# Minibinder designs against a DUF6036 domain-containing protein

The target is a DUF6036 domain-containing protein from Bacteria candidate phyla.

Target sequence: MPQKDSKDLLMEVVGILSDLRIPYLITGGMAVLVWGRPRFTADIDVVVEMKFSDIDKLIYALKDLSTAGYIDKDMMVDALNNFSEFNFIDGNTGIKVDFWVLNEDEFDVSRLKRRVKKKVFNKQVYFSSPEDLILSKLTWFMKSQSSRHIEDIESIFKISGENLDLKYLEEWARKMGSWDLLNRYL

Starting binder sequence: DNKVEQQMYELMLDIVRDLKEEAKKKNDKNDNESNKKRIKALDKMEEFLEKFLEELEKEEDEQ

Backbone model:
Amino acid sequence: MPQKDSKDLLMEVVGILSDLRIPYLITGGMAVLVWGRPRFTADIDVVVEMKFSDIDKLIYALKDLSTAGYIDKDMMVDALNNFSEFNFIDGNTGIKVDFWVLNEDEFDVSRLKRRVKKKVFNKQVYFSSPEDLILSKLTWFMKSQSSRHIEDIESIFKISGENLDLKYLEEWARKMGSWDLLNRYL
Amino acid sequence: DNKVEQQMYELMLDIVRDLKEEAKKKNDKNDNESNKKRIKALDKMEEFLEKFLEELEKEEDEQ
Repeated sequence: MPQKDSKDLLMEVVGILSDLRIPYLITGGMAVLVWGRPRFTADIDVVVEMKFSDIDKLIYALKDLSTAGYIDKDMMVDALNNFSEFNFIDGNTGIKVDFWVLNEDEFDVSRLKRRVKKKVFNKQVYFSSPEDLILSKLTWFMKSQSSRHIEDIESIFKISGENLDLKYLEEWARKMGSWDLLNRYL
Repeated sequence: DNKVEQQMYELMLDIVRDLKEEAKKKNDKNDNESNKKRIKALDKMEEFLEKFLEELEKEEDEQ
């Protein structure tokens, strides 16, 4: 008999974020499941709008979820100071959750506001919009040169392209200096 | 690690199934090409994930 009452790591994490009133959105490979072509993803990527006062609360909640889990307070402090990332590794599953600290610039404010609700396991879960997923992957490609970001962008155009706000994409890509790159895939 | 990978695929499969159910309900209310395209993409993802999980289970059962 399958264990239907087993908790999923994603739902536990977003539940914690909701309980702590930490605004979030799912991005990365999990968001590609929503908007693009299926491919394996090794991590759960979550963008979070965090305050320093959230750090101890989140640590406590994640350790309660996963007693043997890994979370490093010094990395969290550094991530908030630099608008970068910190990791949680669930001791039960071994799955890594990457928390990306939102920089309250114009794009990050816009993408948080534009997040899309999806019903997953009878709960509302926030995902990146497809346009903001494309824009963030353009930024990451410009930094890392990883072809995976381009492959994801191409798949989002192929699967969701008819519903994309192309004017919004052009406007932001020009602001970010990535329009010439994006235009190659239109 | 096969166990971490299997857990991740299982999570992804469960999410895809929920997204597909939502898309089907939306299409039942407003049948259009966009909804059909979405359902088809999710069907493909579900099929790939199911097949891959079957392959991982076979590898674990090998002696």

All structures here are computed, and each change in binding reflects how a model rates the predicted interface, not a measurement.

## Asp18Asn

Asp18Asn, in the binder's first helix, is predicted to strengthen binding. Asp18 lies against target Val120 and Phe121 and hydrogen-bonds to the Phe121 backbone. Asn18 only brushes these residues and Lys119, while binder Leu11 and Asp14 gain contact with target Lys7.

The lighter contact at position 18 does not explain the gain. One possibility is that a neutral amide is easier than a carboxylate to place beside hydrophobic side chains. This design becomes the parent sequence.

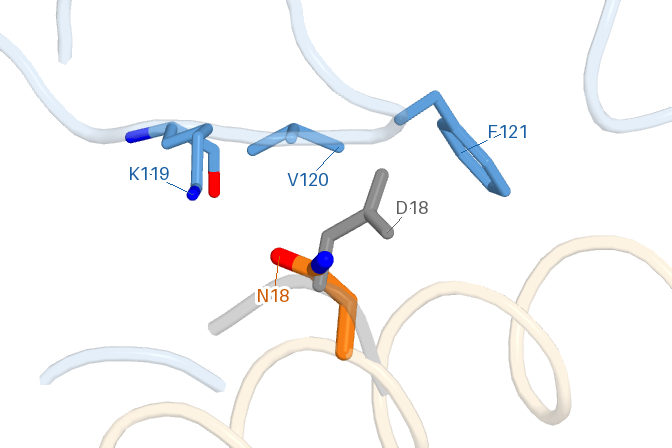
Asp18Asn beside target Lys119, Val120 and Phe121, with the old side chain in gray, the new one in orange and target residues in blue. The close-ups each come from a single predicted structure, whose polar contacts are dashed; the description keeps to bonds found in a majority of the models.

## Ala41Gln

With Ala41Gln, in the second helix, the modelled interface deteriorates. Ala41 just reaches target Pro38 and Ile159, and the longer glutamine rests against Ile159. Elsewhere, binder Gln7 and Leu11 lose their backbone hydrogen bonds to target Ser6. A larger, polar side chain may fit poorly beside this nonpolar surface and disturb how the binder sits. Ala41 stays.

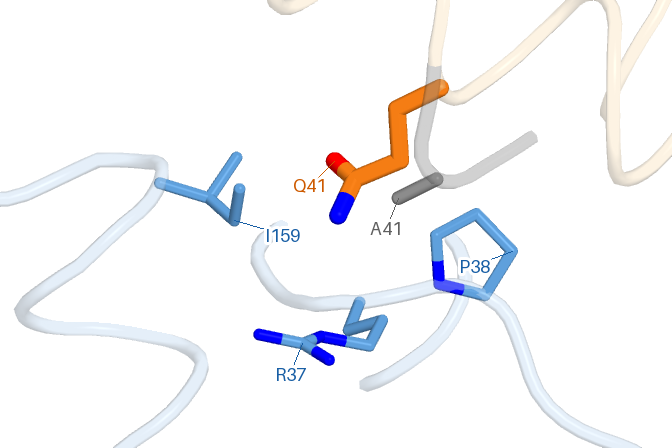
Ala41Gln with target Arg37, Pro38 and Ile159.

## Met12Asp

Met12Asp is predicted to weaken binding sharply. In the parent sequence, Met12 extends from the first helix to target Phe40 and Thr41. With aspartate there, the model cannot place the binder reliably, so there are no new contacts to interpret. A short, charged side chain probably cannot replace the nonpolar surface of methionine, and would be costly to shield from water. The change is dropped.

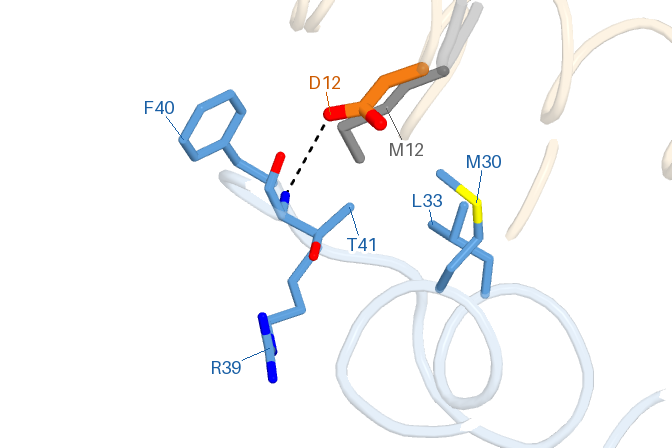
Met12Asp with target Met30, Leu33, Arg39, Phe40 and Thr41.

## Tyr9Phe

The modelled interface improves with Tyr9Phe. Both rings lie against target Phe40, so the first helix keeps its aromatic contact and gives up only a hydroxyl. Binder Met8 gains contact with target Ile44. Binder Gln7 moves from target Ser6 and Thr93 to Asp8 and the backbone of Leu9.

The more hydrophobic ring may be a better partner for Phe40, although the contacts at position 9 do not distinguish the two. The parent sequence now carries Tyr9Phe/Asp18Asn.

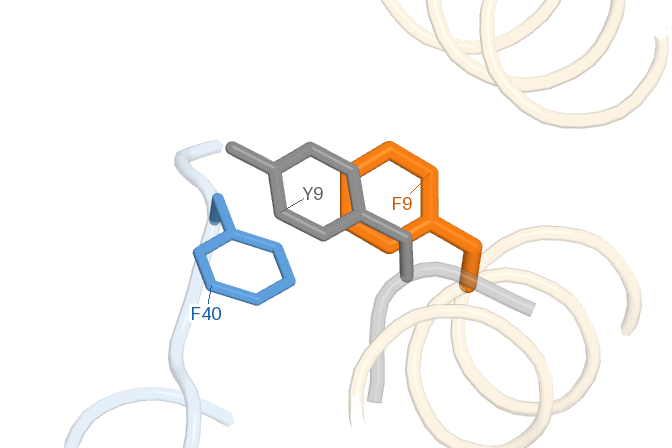
Tyr9Phe next to target Phe40.

## Met12Gln

Met12Gln makes the modelled interface deteriorate severely. In this parent sequence, Met12 touches target Met30, Leu33 and Phe40. Glutamine keeps Phe40 and forms a hydrogen bond to the Thr41 backbone, but loses Met30 and Leu33. The two side chains are similar in length, which suggests that reach is not enough here and that the hydrogen bond does not repay the lost hydrophobic contact. Met12 is kept.

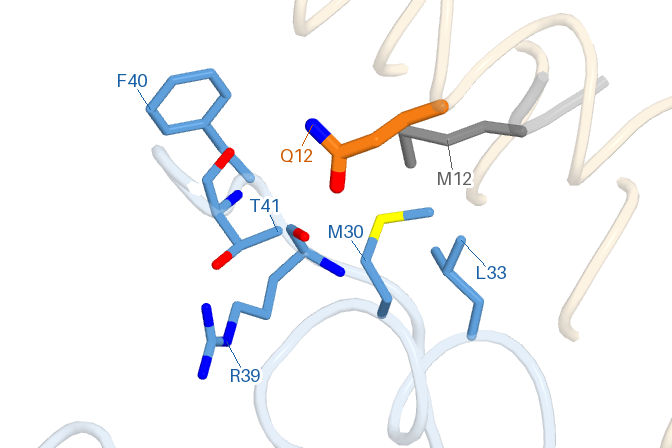
Met12Gln with target Met30, Leu33, Arg39, Phe40 and Thr41.

## Leu19Ile/Met45Ser

Together, Leu19Ile and Met45Ser are predicted to weaken binding. In the first helix, Ile19 meets the same target residues as leucine, Val34 and Lys118. In the second, Ser45 keeps methionine's contact with target Pro38 but no longer reaches Arg39. Binder Val16 also loses target Leu33.

The shorter side chain at 45 or the different branching at 19 could be responsible, and this design cannot separate them. Neither is carried forward.

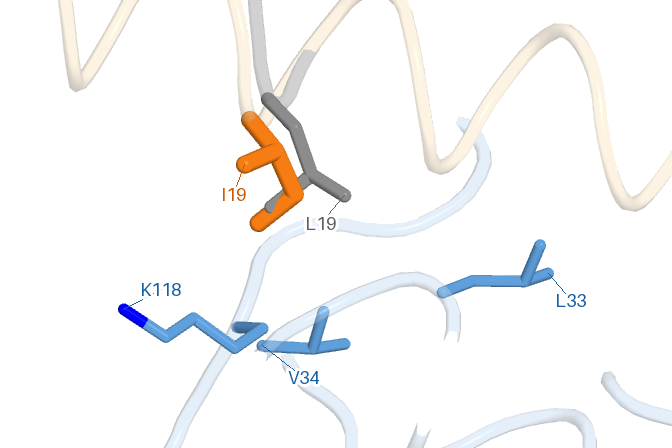
Leu19Ile with target Leu33, Val34 and Lys118.

## Glu33Trp

Glu33Trp leaves predicted binding essentially unchanged. Neither the glutamate nor the tryptophan at this second-helix position makes a lasting contact with the target. A large aromatic ring seems to add nothing where it has no surface to cover. The parent sequence keeps Glu33.

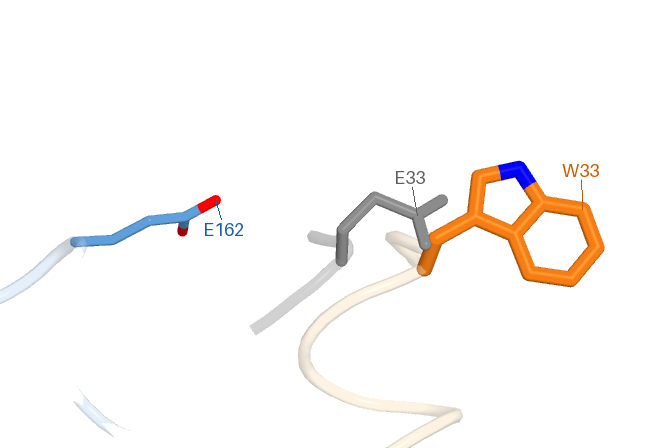
Glu33Trp with target Glu162.

## Asn18Lys

A large loss of binding is predicted for Asn18Lys. In the current parent sequence, Asn18 contacts target Lys119 and hydrogen-bonds to its backbone. Lys18 lacks that bond and lies along Val120 and Phe121 instead. Its positive charge may be unwelcome near target Lys118 and Lys119. Since the negative aspartate also fares worse than asparagine, the site appears to prefer a compact, neutral side chain. Asn18 stays.

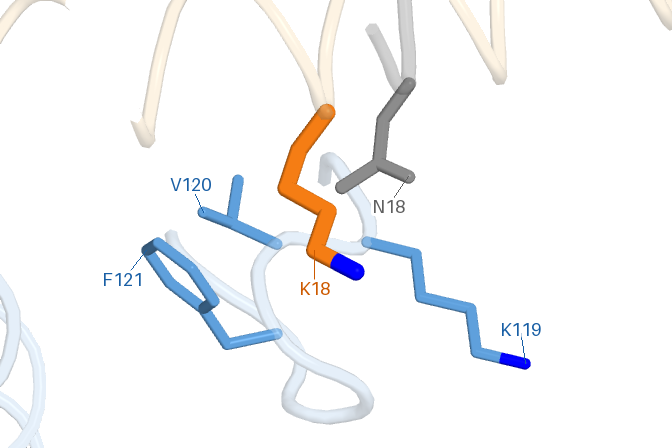
Asn18Lys with target Lys119, Val120 and Phe121.

## Leu19Asn

The modelled interface deteriorates greatly with Leu19Asn. Leucine sits against target Val34 and Lys118, whereas asparagine gives up that packing for a hydrogen bond to the Val34 backbone. Binder Lys26 also gains a hydrogen bond to target Asn163. As with Met12Gln, new polar bonds apparently do not make up for removing a well-fitted hydrophobic side chain. The change is not kept.

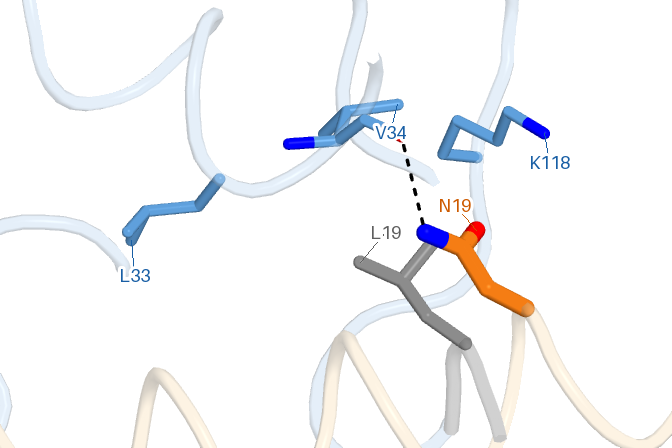
Leu19Asn with target Leu33, Val34 and Lys118.

## Glu22Gln/Lys37Glu

Glu22Gln/Lys37Glu is predicted to weaken binding. In the first helix, Glu22 forms a salt bridge with target Lys118, which Gln22 replaces with a hydrogen bond to the Lys119 backbone. In the second helix, Lys37 lies against target Ile159, while Glu37 only grazes Lys158.

The design thus removes a charge pair and puts a negative charge near target Glu162, the salt-bridge partner of Lys37 in the starting complex. Either could account for the loss, and both original residues stay.

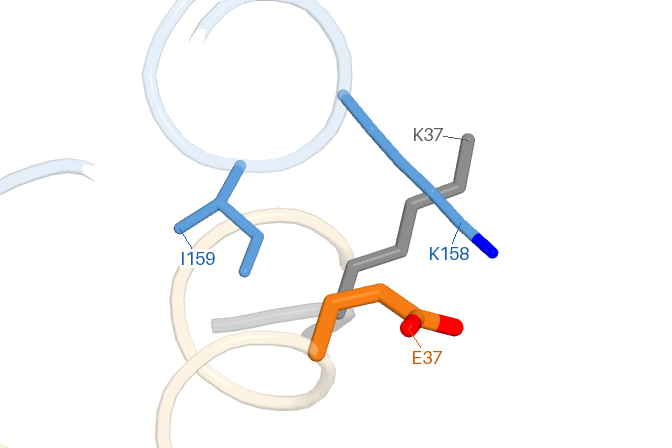
Lys37Glu with target Lys158 and Ile159.

## Val16Asn/Leu42Ile

With Val16Asn/Leu42Ile, the modelled interface deteriorates drastically. In the parent sequence, Val16 in the first helix meets target Leu33, and Leu42 in the second makes slight contact with Pro38. The new design yields no trustworthy binding arrangement.

Placing a polar residue against Leu33 is a plausible cause. However, asparagine and isoleucine are also less favorable in helices than leucine, so the binder's own structure could suffer, and neither change is tested alone. Both are dropped.

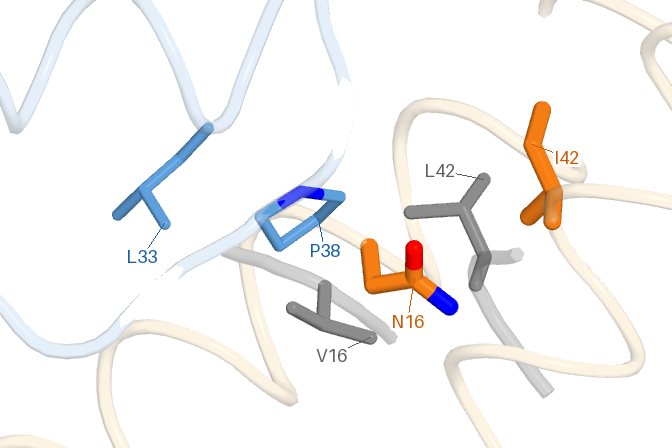
Val16Asn/Leu42Ile with target Leu33 and Pro38.

## Glu10Arg/Ser34Lys

Binding is predicted to weaken greatly with Glu10Arg/Ser34Lys. Position 10, in the first helix, stays at the margin of the interface: glutamate skims target Phe121 and arginine skims Ser6. In the second helix, Lys34 keeps serine's contact with target Glu162 and adds a hydrogen bond to Asn163.

These local contacts do not explain such a large loss. Arg10 does bring positive charge toward the region of target Lys7, but its share of the effect is unknown. The parent sequence is unchanged.

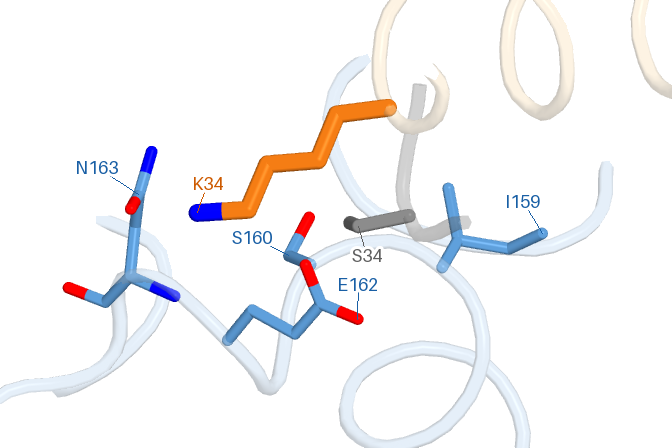
Ser34Lys with target Ile159, Ser160, Glu162 and Asn163.

## Leu19Trp

Leu19Trp is predicted to weaken binding by a wide margin. Tryptophan keeps leucine's contact with target Val34, adds Leu33 and hydrogen-bonds to the Lys119 backbone, but loses Lys118. The whole binder also shifts on the target, which suggests that the ring is too bulky for the original arrangement. Taken with Leu19Asn, this points to a need for both hydrophobicity and the right size. Leu19 is kept.

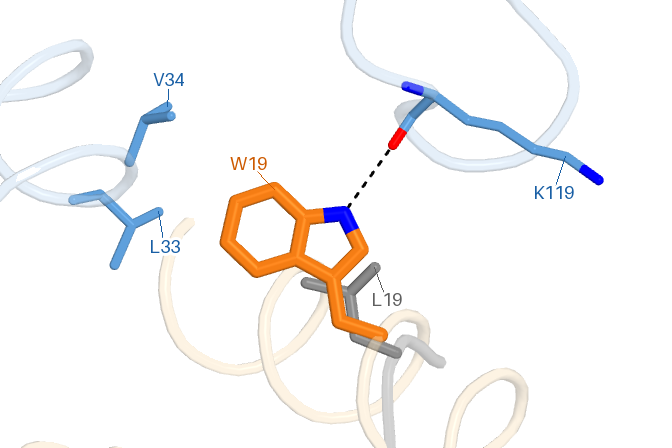
Leu19Trp with target Leu33, Val34 and Lys119, the old binder superimposed on the new pose.

## Ala41Gly

The modelled interface is about the same with Ala41Gly. Alanine's faint contact with target Pro38 disappears, and binder Met45 loses touch with target Arg39. The methyl group appears to contribute little, so position 41 tolerates shrinking better than it tolerates the larger glutamine. With no gain from glycine, Ala41 stays.

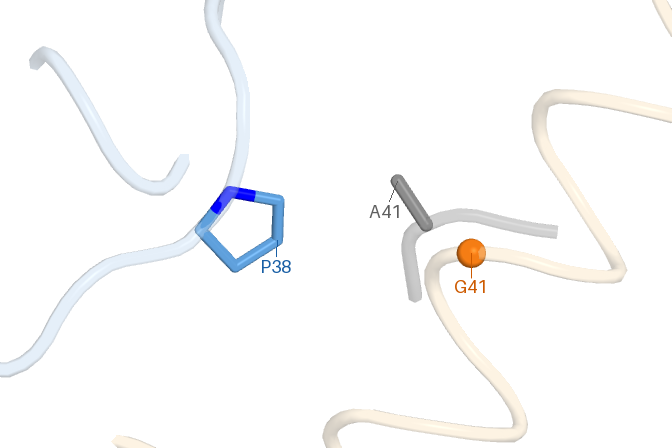
Ala41Gly with target Pro38.

## Met12Phe

Met12Phe brings a steep deterioration of the modelled interface. Phenylalanine retains methionine's contacts with target Leu33 and Phe40 but loses Met30. Further along the first helix, binder Val4 and Gln7 lose contact with target Gly94 and Ile95, respectively.

Charged, polar and aromatic replacements all do much worse than Met12. The site probably needs a side chain that is both nonpolar and flexible enough to follow its shape. The change is not carried forward.

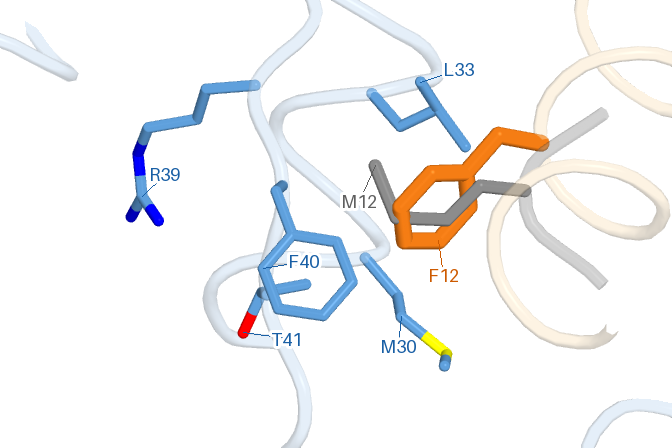
Met12Phe with target Met30, Leu33, Arg39, Phe40 and Thr41.

## Asn18Ser/Met45Lys

Asn18Ser/Met45Lys is predicted to strengthen binding. Ser18 trades asparagine's contact and backbone hydrogen bond at target Lys119 for contact with Val120 and Phe121 and a hydrogen bond to the Phe121 backbone. Lys45 keeps methionine's contact with target Pro38, loses Arg39 and adds hydrogen bonds to the backbone of Leu33, Val34 and Gly36. The binder shifts, bringing its Glu5 against target Phe40 and its Gln7 back to Ser6 and Thr93.

These backbone groups lie where a target helix ends, and the exposed carbonyls at a helix's C-terminus generally suit a lysine's positive tip. Serine, meanwhile, fits the apparent preference for a small, neutral residue at 18. Neither change can be credited alone, and both enter the parent sequence.

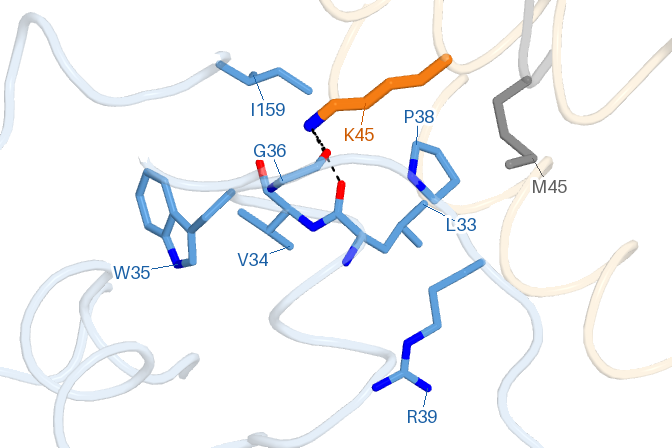
Met45Lys with target Leu33, Val34, Trp35, Gly36, Pro38, Arg39 and Ile159.

## Leu11Phe

The modelled interface deteriorates with Leu11Phe. Leu11, in the first helix, nestles among target Ser6, Lys7, Leu10, Met30, Ile44 and Phe121. Phenylalanine keeps Ser6, Lys7 and Met30 but loses the rest, and binder Met8 comes away from target Ala42 and Asp43. The flat ring probably cannot settle into a site that the branched leucine fills well. Leu11 stays.

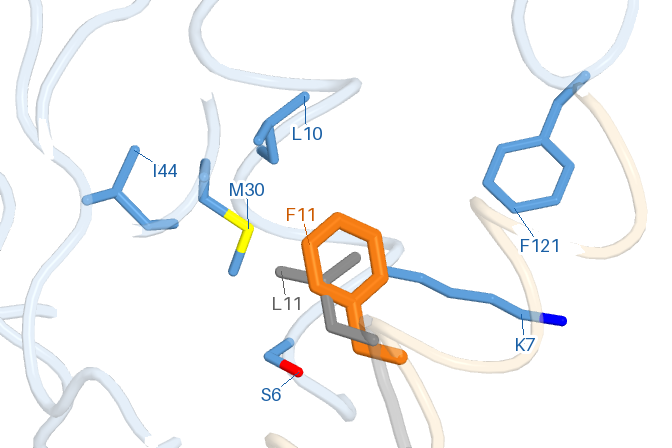
Leu11Phe with target Ser6, Lys7, Leu10, Met30, Ile44 and Phe121.

## Final sequence

The best design overall carries Tyr9Phe/Asp18Ser/Met45Lys relative to the start. It is predicted to bind far more strongly than the starting binder, and its interface is modelled with confidence.

Final binder sequence: DNKVEQQMFELMLDIVRSLKEEAKKKNDKNDNESNKKRIKALDKKEEFLEKFLEELEKEEDEQ

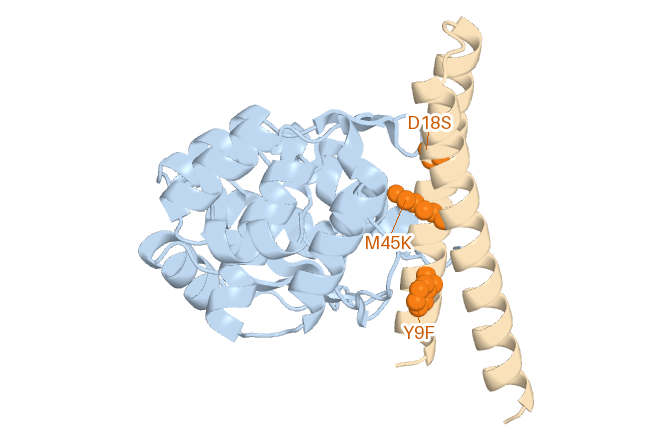
The whole final complex, with the target in pale blue, the binder in pale orange and the side chains that differ from the start as orange spheres.

## What the predictions favor

The predictions favor a first helix with a closely fitted hydrophobic face. Binder Leu11, Met12, Ile15 and Val16 cover the target surface formed by Leu10, Met30, Leu33, Ile44 and Phe121. Binder Met8 lies along target Thr41 to Asp43 and Ile95, and Leu19 meets Lys118. Leucine is preferred at 11 and 19 and methionine at 12, while Met8 and Ile15 are untested. At position 9, phenylalanine is preferred to tyrosine against target Phe40.

Around this face, the predictions favor a small, neutral hydrogen-bonding residue at 18, near the backbone of target Lys119 and Phe121. In the second helix they favor a small residue at 41 and, in combination with Ser18, a lysine at 45 that reaches the backbone of target Leu33, Val34 and Gly36. Binder Phe48 and Leu49 add contact with target Pro38. Glu22 near the target's lysines and Lys37 opposite its Glu162 are best retained, though they are only tested together.

The changes to avoid are aromatic rings at 11, 12 or 19, polar residues at 12 or 19, and charge at 18. The paired changes Leu19Ile/Met45Ser, Val16Asn/Leu42Ile and Glu10Arg/Ser34Lys are also disfavored. At 12 and 19, an added hydrogen bond does not offset the predicted cost of a side chain that fits less well.